The starting design is a 71-residue minibinder that lays two helices across a largely helical face of its target, a DUF86 domain-containing protein from Methylobacterium.

Target sequence: MKRTPAARLVDIREMIDAVAAMVENVDLRTYRKDLKLRLAVERCVEIVSEASRHISATDKAGFPAVPWPEIAAIGNKLRHEYNRVDDLIVWQVATEALPALRPTIVRLLESASPSES

Starting binder sequence: MSRRERRERERRERRDARQEIAAALIYPAIFAYQAAVKEVRKRGGEDAEEEIEELEEELQEKIKRITEAAQ

The two are predicted to dock like this:
């Protein structure tokens, strides 16, 4: 039940990688027509966003250029929008924003859990 | 650390820095787009759908420029 800080970072990395695999060789036109794919990607983005809320303030301070509040806000919008969230937004997060975040997650994992490797 | 390992580490670090800059630019662009779409929908009107399509194209172009610059 309880997740360690390192486990939450692993969750983020795993979800970023899952999204990358799901959208590999997929274009926006195909993505918009594939309801099953959109729902799967949206869920992974929600998981990344929610897990990022559990990253400590100290860890976030080490990467001040990363827009942590905006990352957390994506998950909130996916859960609370009256209508479906704009497909283009989720697509851009999945194909551009999450890959750009991945190196930060790797660096946090390296500093948080050297003994686990 | 060998010279090869140090060079590989330095290349990775520079790539990671460019990716951090891209992330810092991508998220505000996405949220500016979302706010603009929200305003267009709030106002409504006959042109709302066309305005949203223009906003979509602008976001895609901006993200493309950001990610290409980070290469």
């Amino acid at each position: 039940m309880k997740r360690t800080p390192a486990a939450r970072l692993v969750d983020i990395r795993e979800m970023i990688d899952a999204v990358a695999a799901m959208v590999e060789n997929v274009d926006l036109r195909t993505y918009r027509k594939d309801l099953k794919l959109r729902l799967a990607v949206e869920r992974c983005v929600e998981i990344v966003s929610e897990a990022s809320r559990h990253i400590s303030a100290t860890d976030k301070a080490g990467f001040p250029a990363v827009p942590w509040p905006e990352i957390a806000a994506i998950g909130n919008k996916l859960r609370h929008e009256y209508n479906r969230v704009d497909d283009l937004i989720v697509w851009q997060v999945a194909t551009e924003a999450l890959p750009a975040l991945r190196p930060t997650i790797v660096r946090l994992l390296e500093s948080a859990s050297p003994s686990e490797s | 650390m060998s010279r090869r390992e140090r060079r590989e580490r330095e290349r990775r670090e520079r790539r990671d820095a460019r990716q951090e800059i891209a992330a810092a630019l991508i998220y505000p662009a996405i949220f500016a787009y979302q706010a603009a779409v929200k305003e267009v929908r709030k106002r409504g009107g006959e042109d709302a759908e066309e305005e949203i399509e223009e906003l979509e194209e602008e976001l895609q172009e901006k993200i493309k420029r950001i990610t290409e610059a980070a290469q």

The binder's first helix supplies most of the interface, setting Ile26, Tyr27, Ile30 and Phe31 against a patch that includes the target's Ile71, Ile74, Val93 and Ala97. Its second helix runs past target Leu88, Gln92 and Glu96. Every structure here is computed, and every statement about binding is drawn from those models without measurement. Each round mutates the reference, meaning the best design so far, and is judged against it.

Round 1 combines Ile26Arg with Phe31Leu. The binder's Ile26 rests on target Glu96 and Ala97, while its Phe31 covers target Glu70, Ala73 and Ile74. Predicted binding is much weaker. The variant cannot be placed reliably on the target, and this round alone cannot divide the loss between the two mutations.

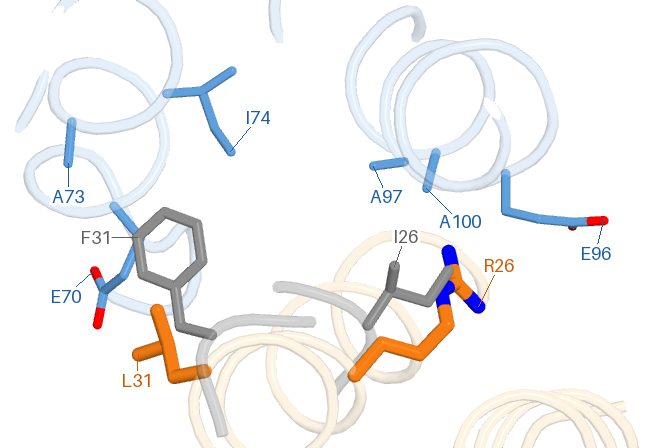
Ile26Arg and Phe31Leu are overlaid on the reference pose, with old side chains in gray, new ones in orange, and target residues, including Ile74, Glu96 and Ala97, in blue. Here and below, any dashes link polar atoms that lie close in one sampled model; the text goes by what most predictions agree on, which may be fewer bonds.

Round 2 makes Ile26Arg alone, again replacing the contact with target Glu96 and Ala97. This is predicted to diminish binding greatly, and no dependable pose emerges. Although arginine could in principle pair with the glutamate, the site probably needs a compact nonpolar group.

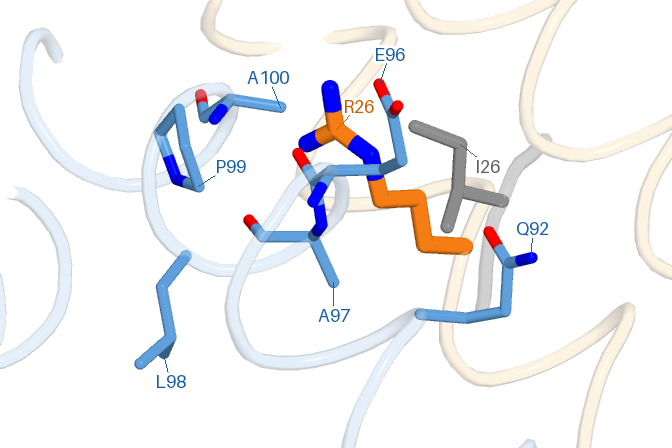
Ile26Arg is overlaid on the reference pose beside target Glu96, Ala97 and Ala100.

In round 3, Asp16Leu changes a first-helix residue that lies against target Pro103. Predicted binding is reduced, and the variant's placement is uncertain. A charged side chain may suit this end of the interface, near target Arg107, better than a hydrophobic one.

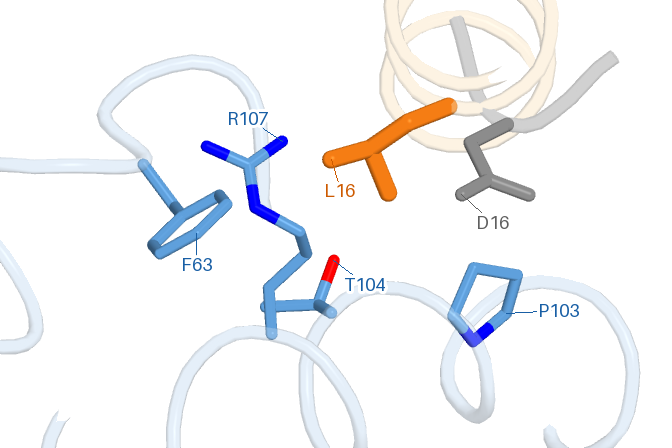
Asp16Leu is shown with target Pro103, Thr104 and Arg107.

Round 4 brings Glu56Leu and Thr67Ser to the second helix. The glutamate forms a salt bridge with target Arg32, touches target Leu88 and sits near the like charge of target Asp86; the threonine meets target Glu96. Predicted binding is essentially unchanged, so neither mutation is kept. The leucine contacts target Leu88 and Ile89, and the serine hydrogen-bonds to target Glu96. Meanwhile, target Asp86 trades its hydrogen bond with binder Tyr33 for a salt bridge with binder Arg41. Gains and losses may roughly cancel.

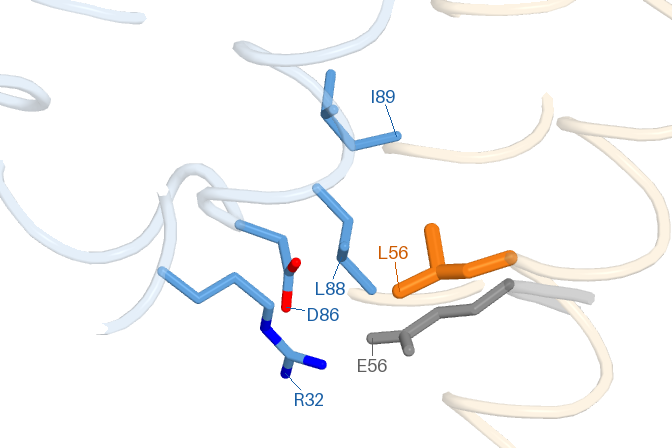
Glu56Leu appears among target Arg32, Asp86, Leu88 and Ile89.

Round 5 introduces Ile30Val where the binder meets target Ile89, Gln92 and Val93. The variant is a poorer predicted binder, with no trustworthy pose. Valine keeps isoleucine's branching but is one carbon smaller, so it may fill the space less well.

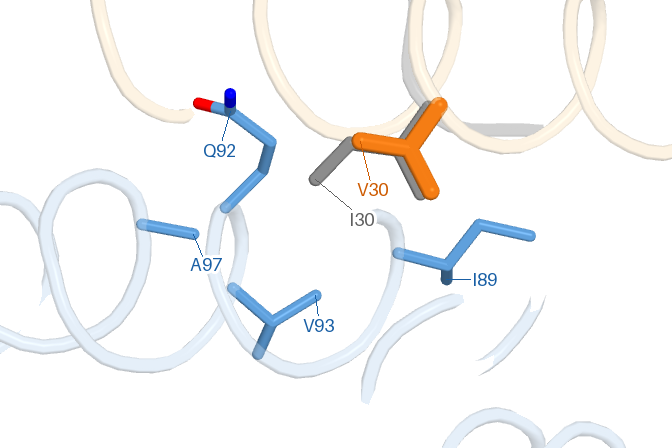
Ile30Val is drawn with target Ile89, Gln92 and Val93.

In round 6, Gln60Trp replaces a second-helix glutamine that leans on target Leu88. Predicted binding is sharply reduced. The models settle on no clear arrangement, but the rigid indole ring may be too large to fit here.

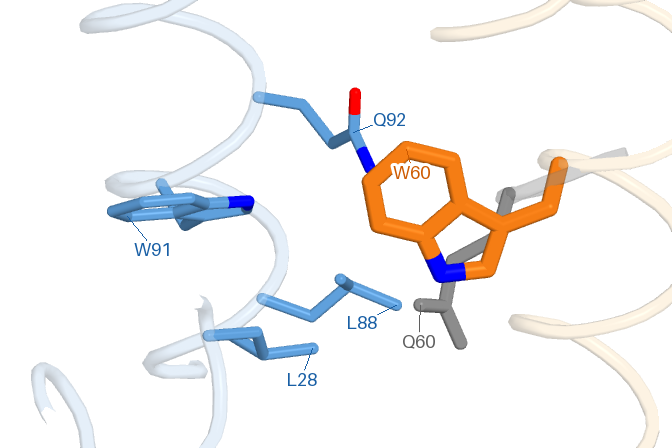
Gln60Trp is superimposed on the reference pose near target Leu28, Leu88 and Trp91.

Round 7 makes Tyr27Phe, removing the hydroxyl from a ring that touches target Pro67, Ile71 and Ala97. The mutation is predicted to boost binding greatly, and the variant becomes the reference. Phenylalanine keeps those contacts and also reaches target Ile74. Burying a hydroxyl costs favorable interactions with water, so this largely nonpolar pocket probably prefers the bare ring.

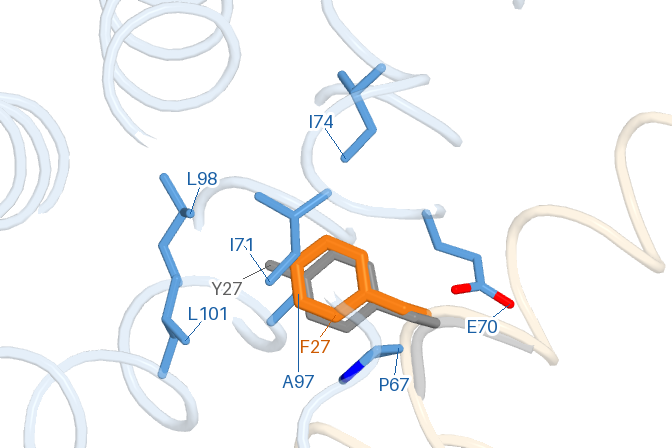
Tyr27Phe is shown among target Pro67, Ile71, Ile74 and Ala97.

Round 8 tests Ile63His on the binder's second helix, where isoleucine lies across target Gln92 and Glu96. Predicted binding is far weaker, and the pose is unresolved. Both target residues have polar tips on hydrocarbon stems, and isoleucine may fit against those stems better than a polar ring can.

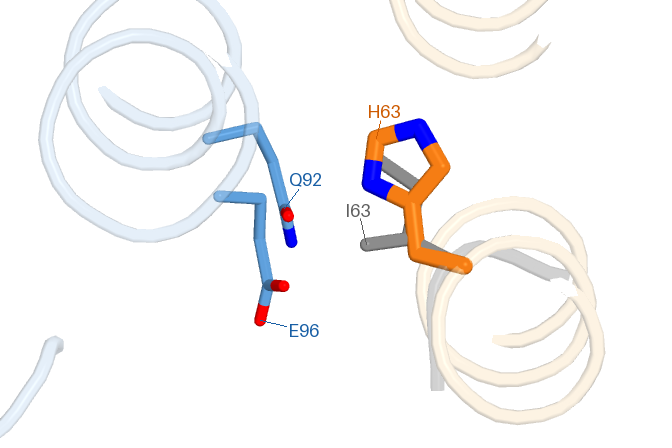
Ile63His appears beside target Gln92 and Glu96.

In round 9, Gln34Trp alters a residue in contact with target Lys77 and Ile89. Predicted binding is about the same, and the reference stands. Tryptophan retains both neighbors and adds target Glu81. There seems to be room for bulk here, although the extra contact brings no clear benefit.

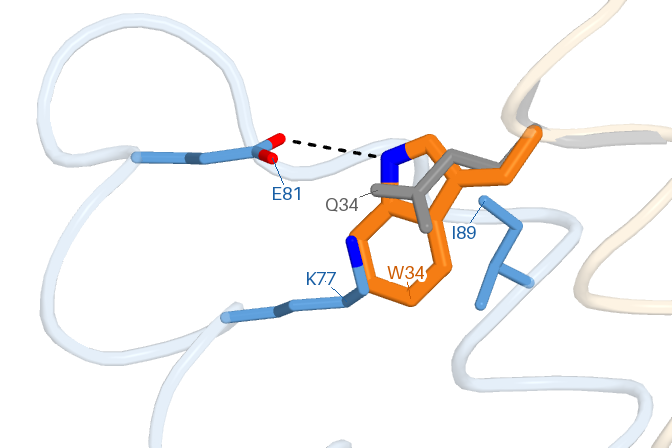
Gln34Trp is drawn with target Lys77, Glu81 and Ile89.

Round 10 applies Phe27Asn to the ring seated among target Pro67, Ile71, Ile74 and Ala97. The result is a much poorer predicted binder that cannot be positioned with confidence. A small amide would leave the pocket underfilled and more polar, consistent with the earlier preference for phenylalanine over tyrosine.

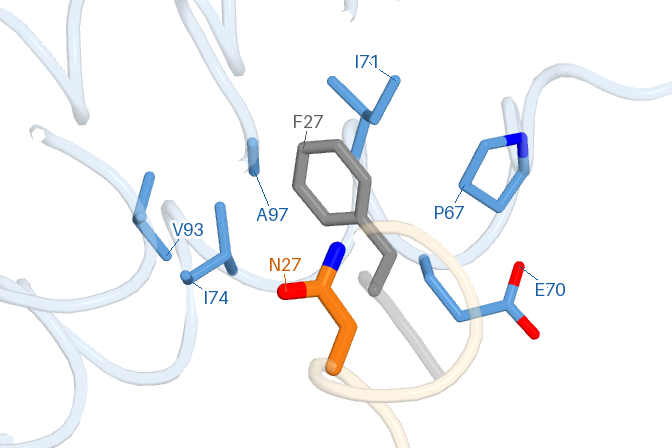
Phe27Asn is shown with target Pro67, Ile71, Ile74 and Ala97.

Round 11 makes Ile30Leu, reshaping the side chain that meets target Ile89, Gln92 and Val93. Predicted binding is improved, and Leu30 joins Phe27 in the reference. Leucine touches target Ile89 and Gln92 but no longer Val93, while binder Glu20 gains contact with target Phe63 and binder Phe27 with target Glu70. Moving the branch point without losing volume may let the helix settle more comfortably.

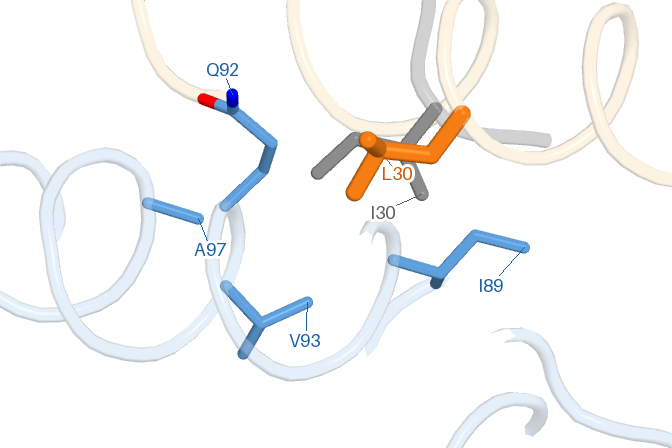
Ile30Leu appears next to target Ile89, Gln92 and Val93.

Round 12 pairs Ala24Arg with Phe27Tyr. The alanine only grazes target Ala65 and Pro67, whereas the phenylalanine contacts target Pro67, Glu70, Ile71, Ile74 and Ala97. Together they are predicted to diminish binding. Arginine lies against target Ala65, and tyrosine keeps all the ring's neighbors. Round 7 makes the restored hydroxyl a plausible cause, but the arginine's share is unknown.

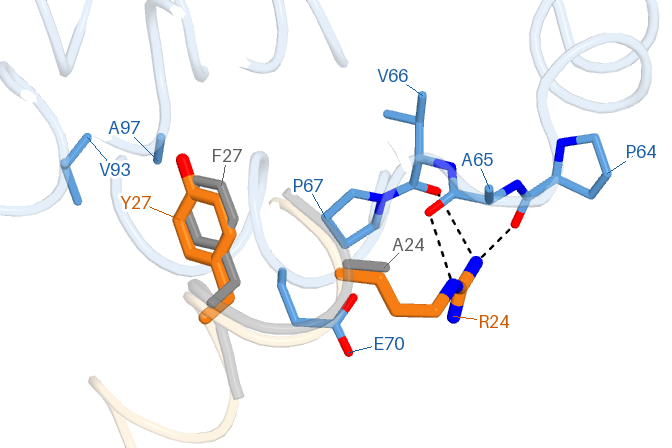
Ala24Arg and Phe27Tyr are drawn with target Ala65, Pro67, Glu70 and Ala97.

In round 13, Ala24Ser accompanies Leu30Gln. The alanine sits at the fringe of target Ala65 and Pro67, and the leucine presses on target Ile89 and Gln92. Predicted binding is greatly reduced, with no reliable pose to inspect. Placing an amide beside target Ile89 could be costly, though neither mutation is tested alone.

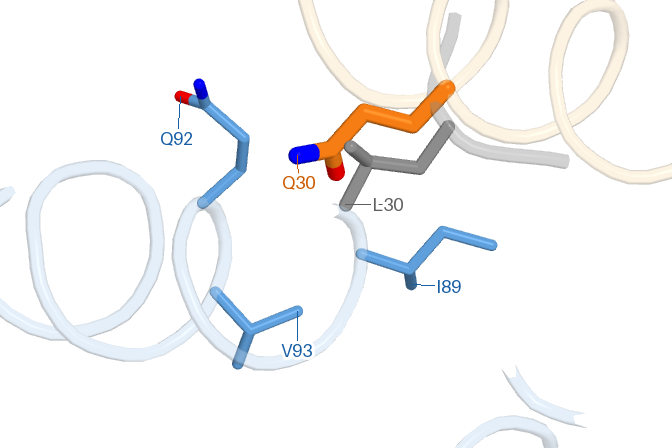
Leu30Gln is overlaid on the reference pose beside target Ile89, Gln92 and Val93.

Round 14 introduces Glu56Tyr, replacing the glutamate that pairs with target Arg32 and lies by target Leu88 and Asp86. This variant is a far poorer predicted binder. Tyrosine contacts target Leu28 and Leu88 and hydrogen-bonds to target Gln92, but binder Tyr33 and Leu59 both lose their hold on target Leu88. Since the leucine variant of round 4 gives up the same salt bridge without a net penalty, the likelier problem is the ring disturbing nearby packing.

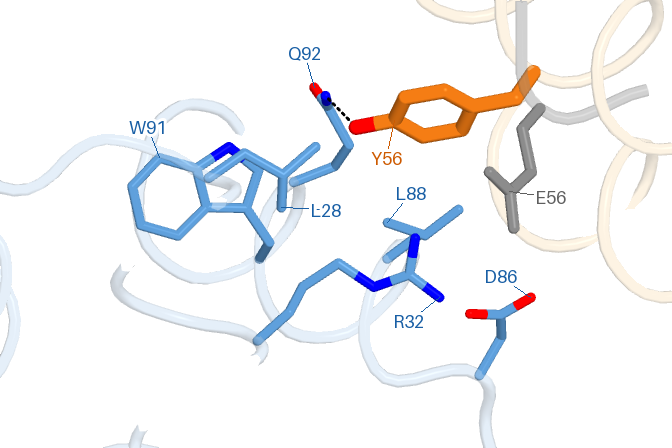
Glu56Tyr is shown among target Leu28, Arg32, Leu88 and Gln92.

Round 15 tests Ala24Tyr, at the position that just brushes the target loop bearing Ala65 and Pro67. Predicted binding is much weaker. The tyrosine rests on target Ala65, a contact that does not explain the loss; a large ring may simply be hard to accommodate beside this loop.

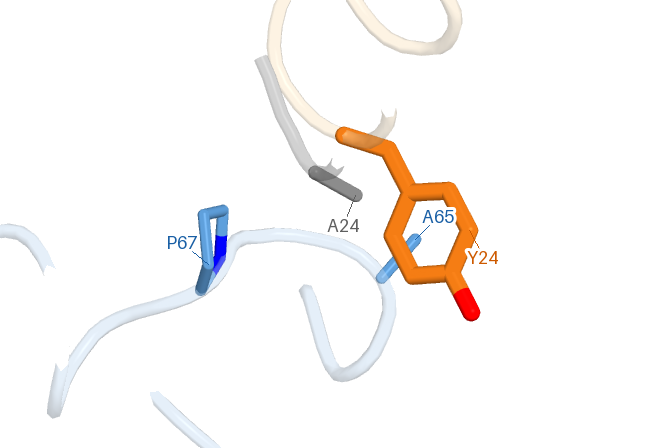
Ala24Tyr appears with target Ala65 and Pro67.

In round 16, Ile63Asn replaces the binder isoleucine spanning target Gln92 and Glu96. The mutation is predicted to diminish binding severely. Asparagine hydrogen-bonds to target Gln92, and binder Thr67 gains a hydrogen bond to target Glu96. Such bonds compete with water and apparently cannot replace the nonpolar packing, a reading that also fits the histidine variant.

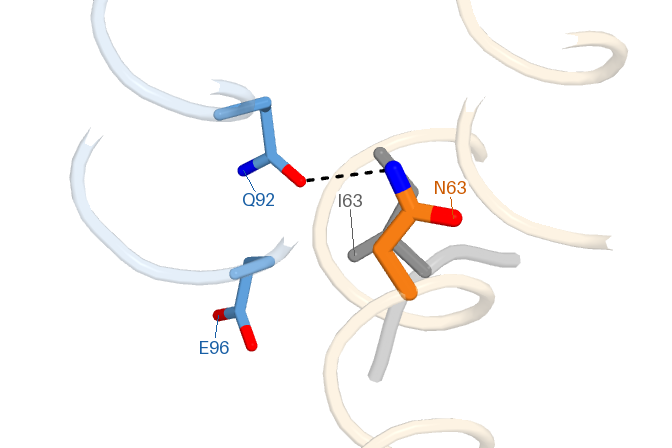
Ile63Asn is drawn beside target Gln92 and Glu96.

Round 17 combines Tyr33Phe and Gln34Glu. The tyrosine hydrogen-bonds to target Asp86 and touches target Leu88 and Ile89; the glutamine hydrogen-bonds to target Lys77 and also meets target Ile89. Predicted binding is stronger, and both mutations enter the reference. Phenylalanine nestles against target Val85, Leu88 and Ile89, while glutamate forms a salt bridge with target Lys77 despite the nearby negative charge of target Asp86. Binder Val37 also reaches target Val85, and binder Glu56 pairs with target Arg84. Better nonpolar packing and charge pairing may both contribute, but their effects cannot be separated.

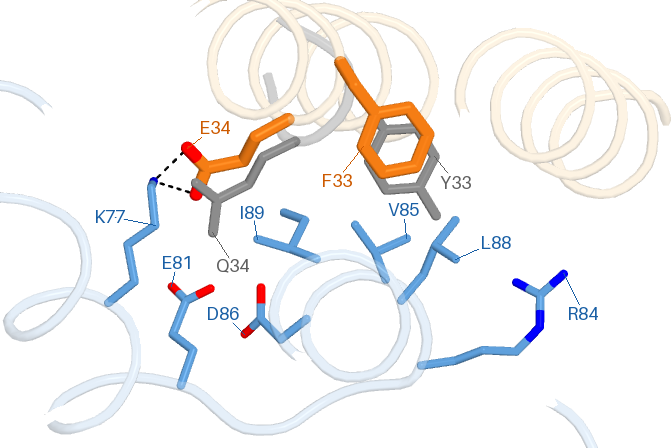
Tyr33Phe and Gln34Glu are shown with target Lys77, Val85, Asp86, Leu88 and Ile89.

Round 18 joins Phe31Arg to Thr67Met. The phenylalanine covers target Glu70, Ala73, Ile74 and Lys77, and the threonine touches target Glu96. Predicted binding is far weaker. Arginine makes a salt bridge with target Glu70 but abandons the ring's other contacts, while methionine stays on target Glu96. The new charge pair probably cannot make up for the lost packing, though either mutation could contribute.

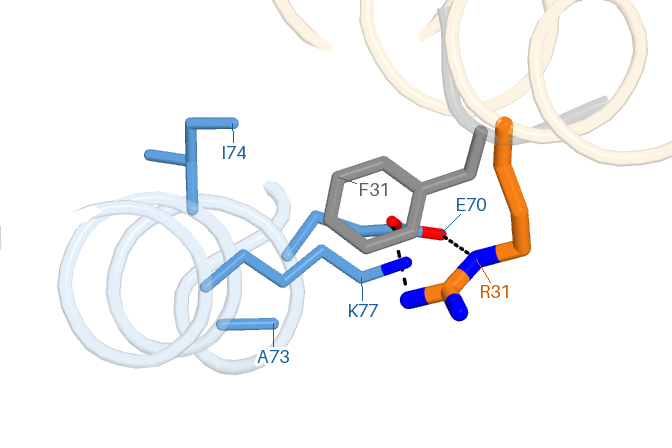
Phe31Arg appears among target Glu70, Ala73, Ile74 and Lys77.

Round 19 makes Thr67Met by itself, changing the residue next to target Glu96. Predicted binding is reduced. Methionine keeps that contact, but binder Phe33 and Val37 leave target Val85, and binder Glu56 loses its salt bridge with target Arg84, suggesting that the longer side chain shifts the binder. The same changes occur in round 18, so the larger loss there probably reflects an added cost of Phe31Arg.

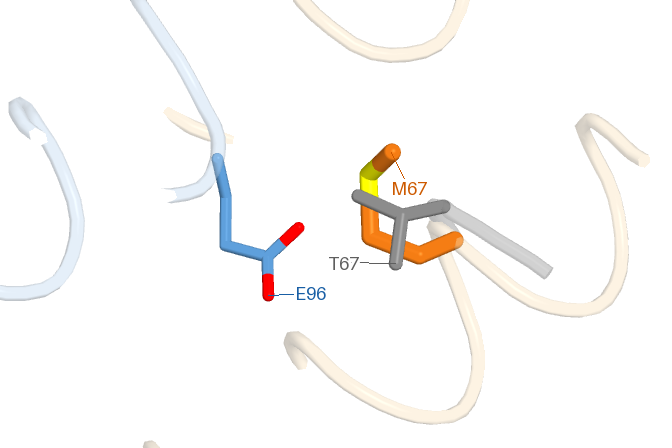
Thr67Met is drawn next to target Glu96.

The best design overall is the reference from round 17, which carries Tyr27Phe, Ile30Leu, Tyr33Phe and Gln34Glu. It is a far better predicted binder than the starting design, and its interface is modelled with confidence.

Final binder sequence: MSRRERRERERRERRDARQEIAAALIFPALFAFEAAVKEVRKRGGEDAEEEIEELEEELQEKIKRITEAAQ

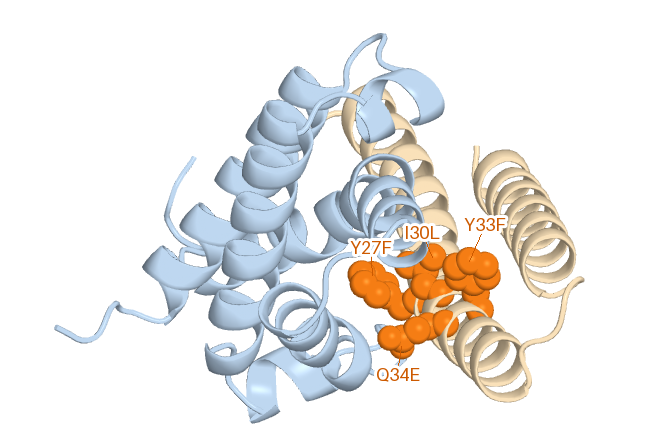
The whole final complex is shown with the target in pale blue, the binder in pale orange and the side chains that differ from the start as orange spheres.

For this target, the predictions favor a binder with a closely fitted nonpolar stripe along its first helix. Phe27, in the pocket lined by target Pro67, Ile71 and Ala97, has the clearest support. Around it the binder does best with isoleucine at 26, leucine at 30 and phenylalanine at 31. Binder Phe33 and Glu34 are favored as a pair, one facing target Val85, Leu88 and Ile89 and the other answering the charge of target Lys77. On the second helix, the models favor nonpolar Ile63 against target Gln92 and Glu96. Binder Glu56 complements target Arg32 and Arg84, although leucine there is tolerated alongside serine at 67.

The predictions argue against polar or charged replacements at binder positions 26, 27 and 63, and probably at 30 and 31, even when they offer a hydrogen bond or salt bridge. They also disfavor shrinking position 30 to valine or exchanging binder Asp16 for leucine. Extra bulk is tolerated at 34, but the modelled interface is better without large rings at 24, 56 and 60 or a long methionine at 67.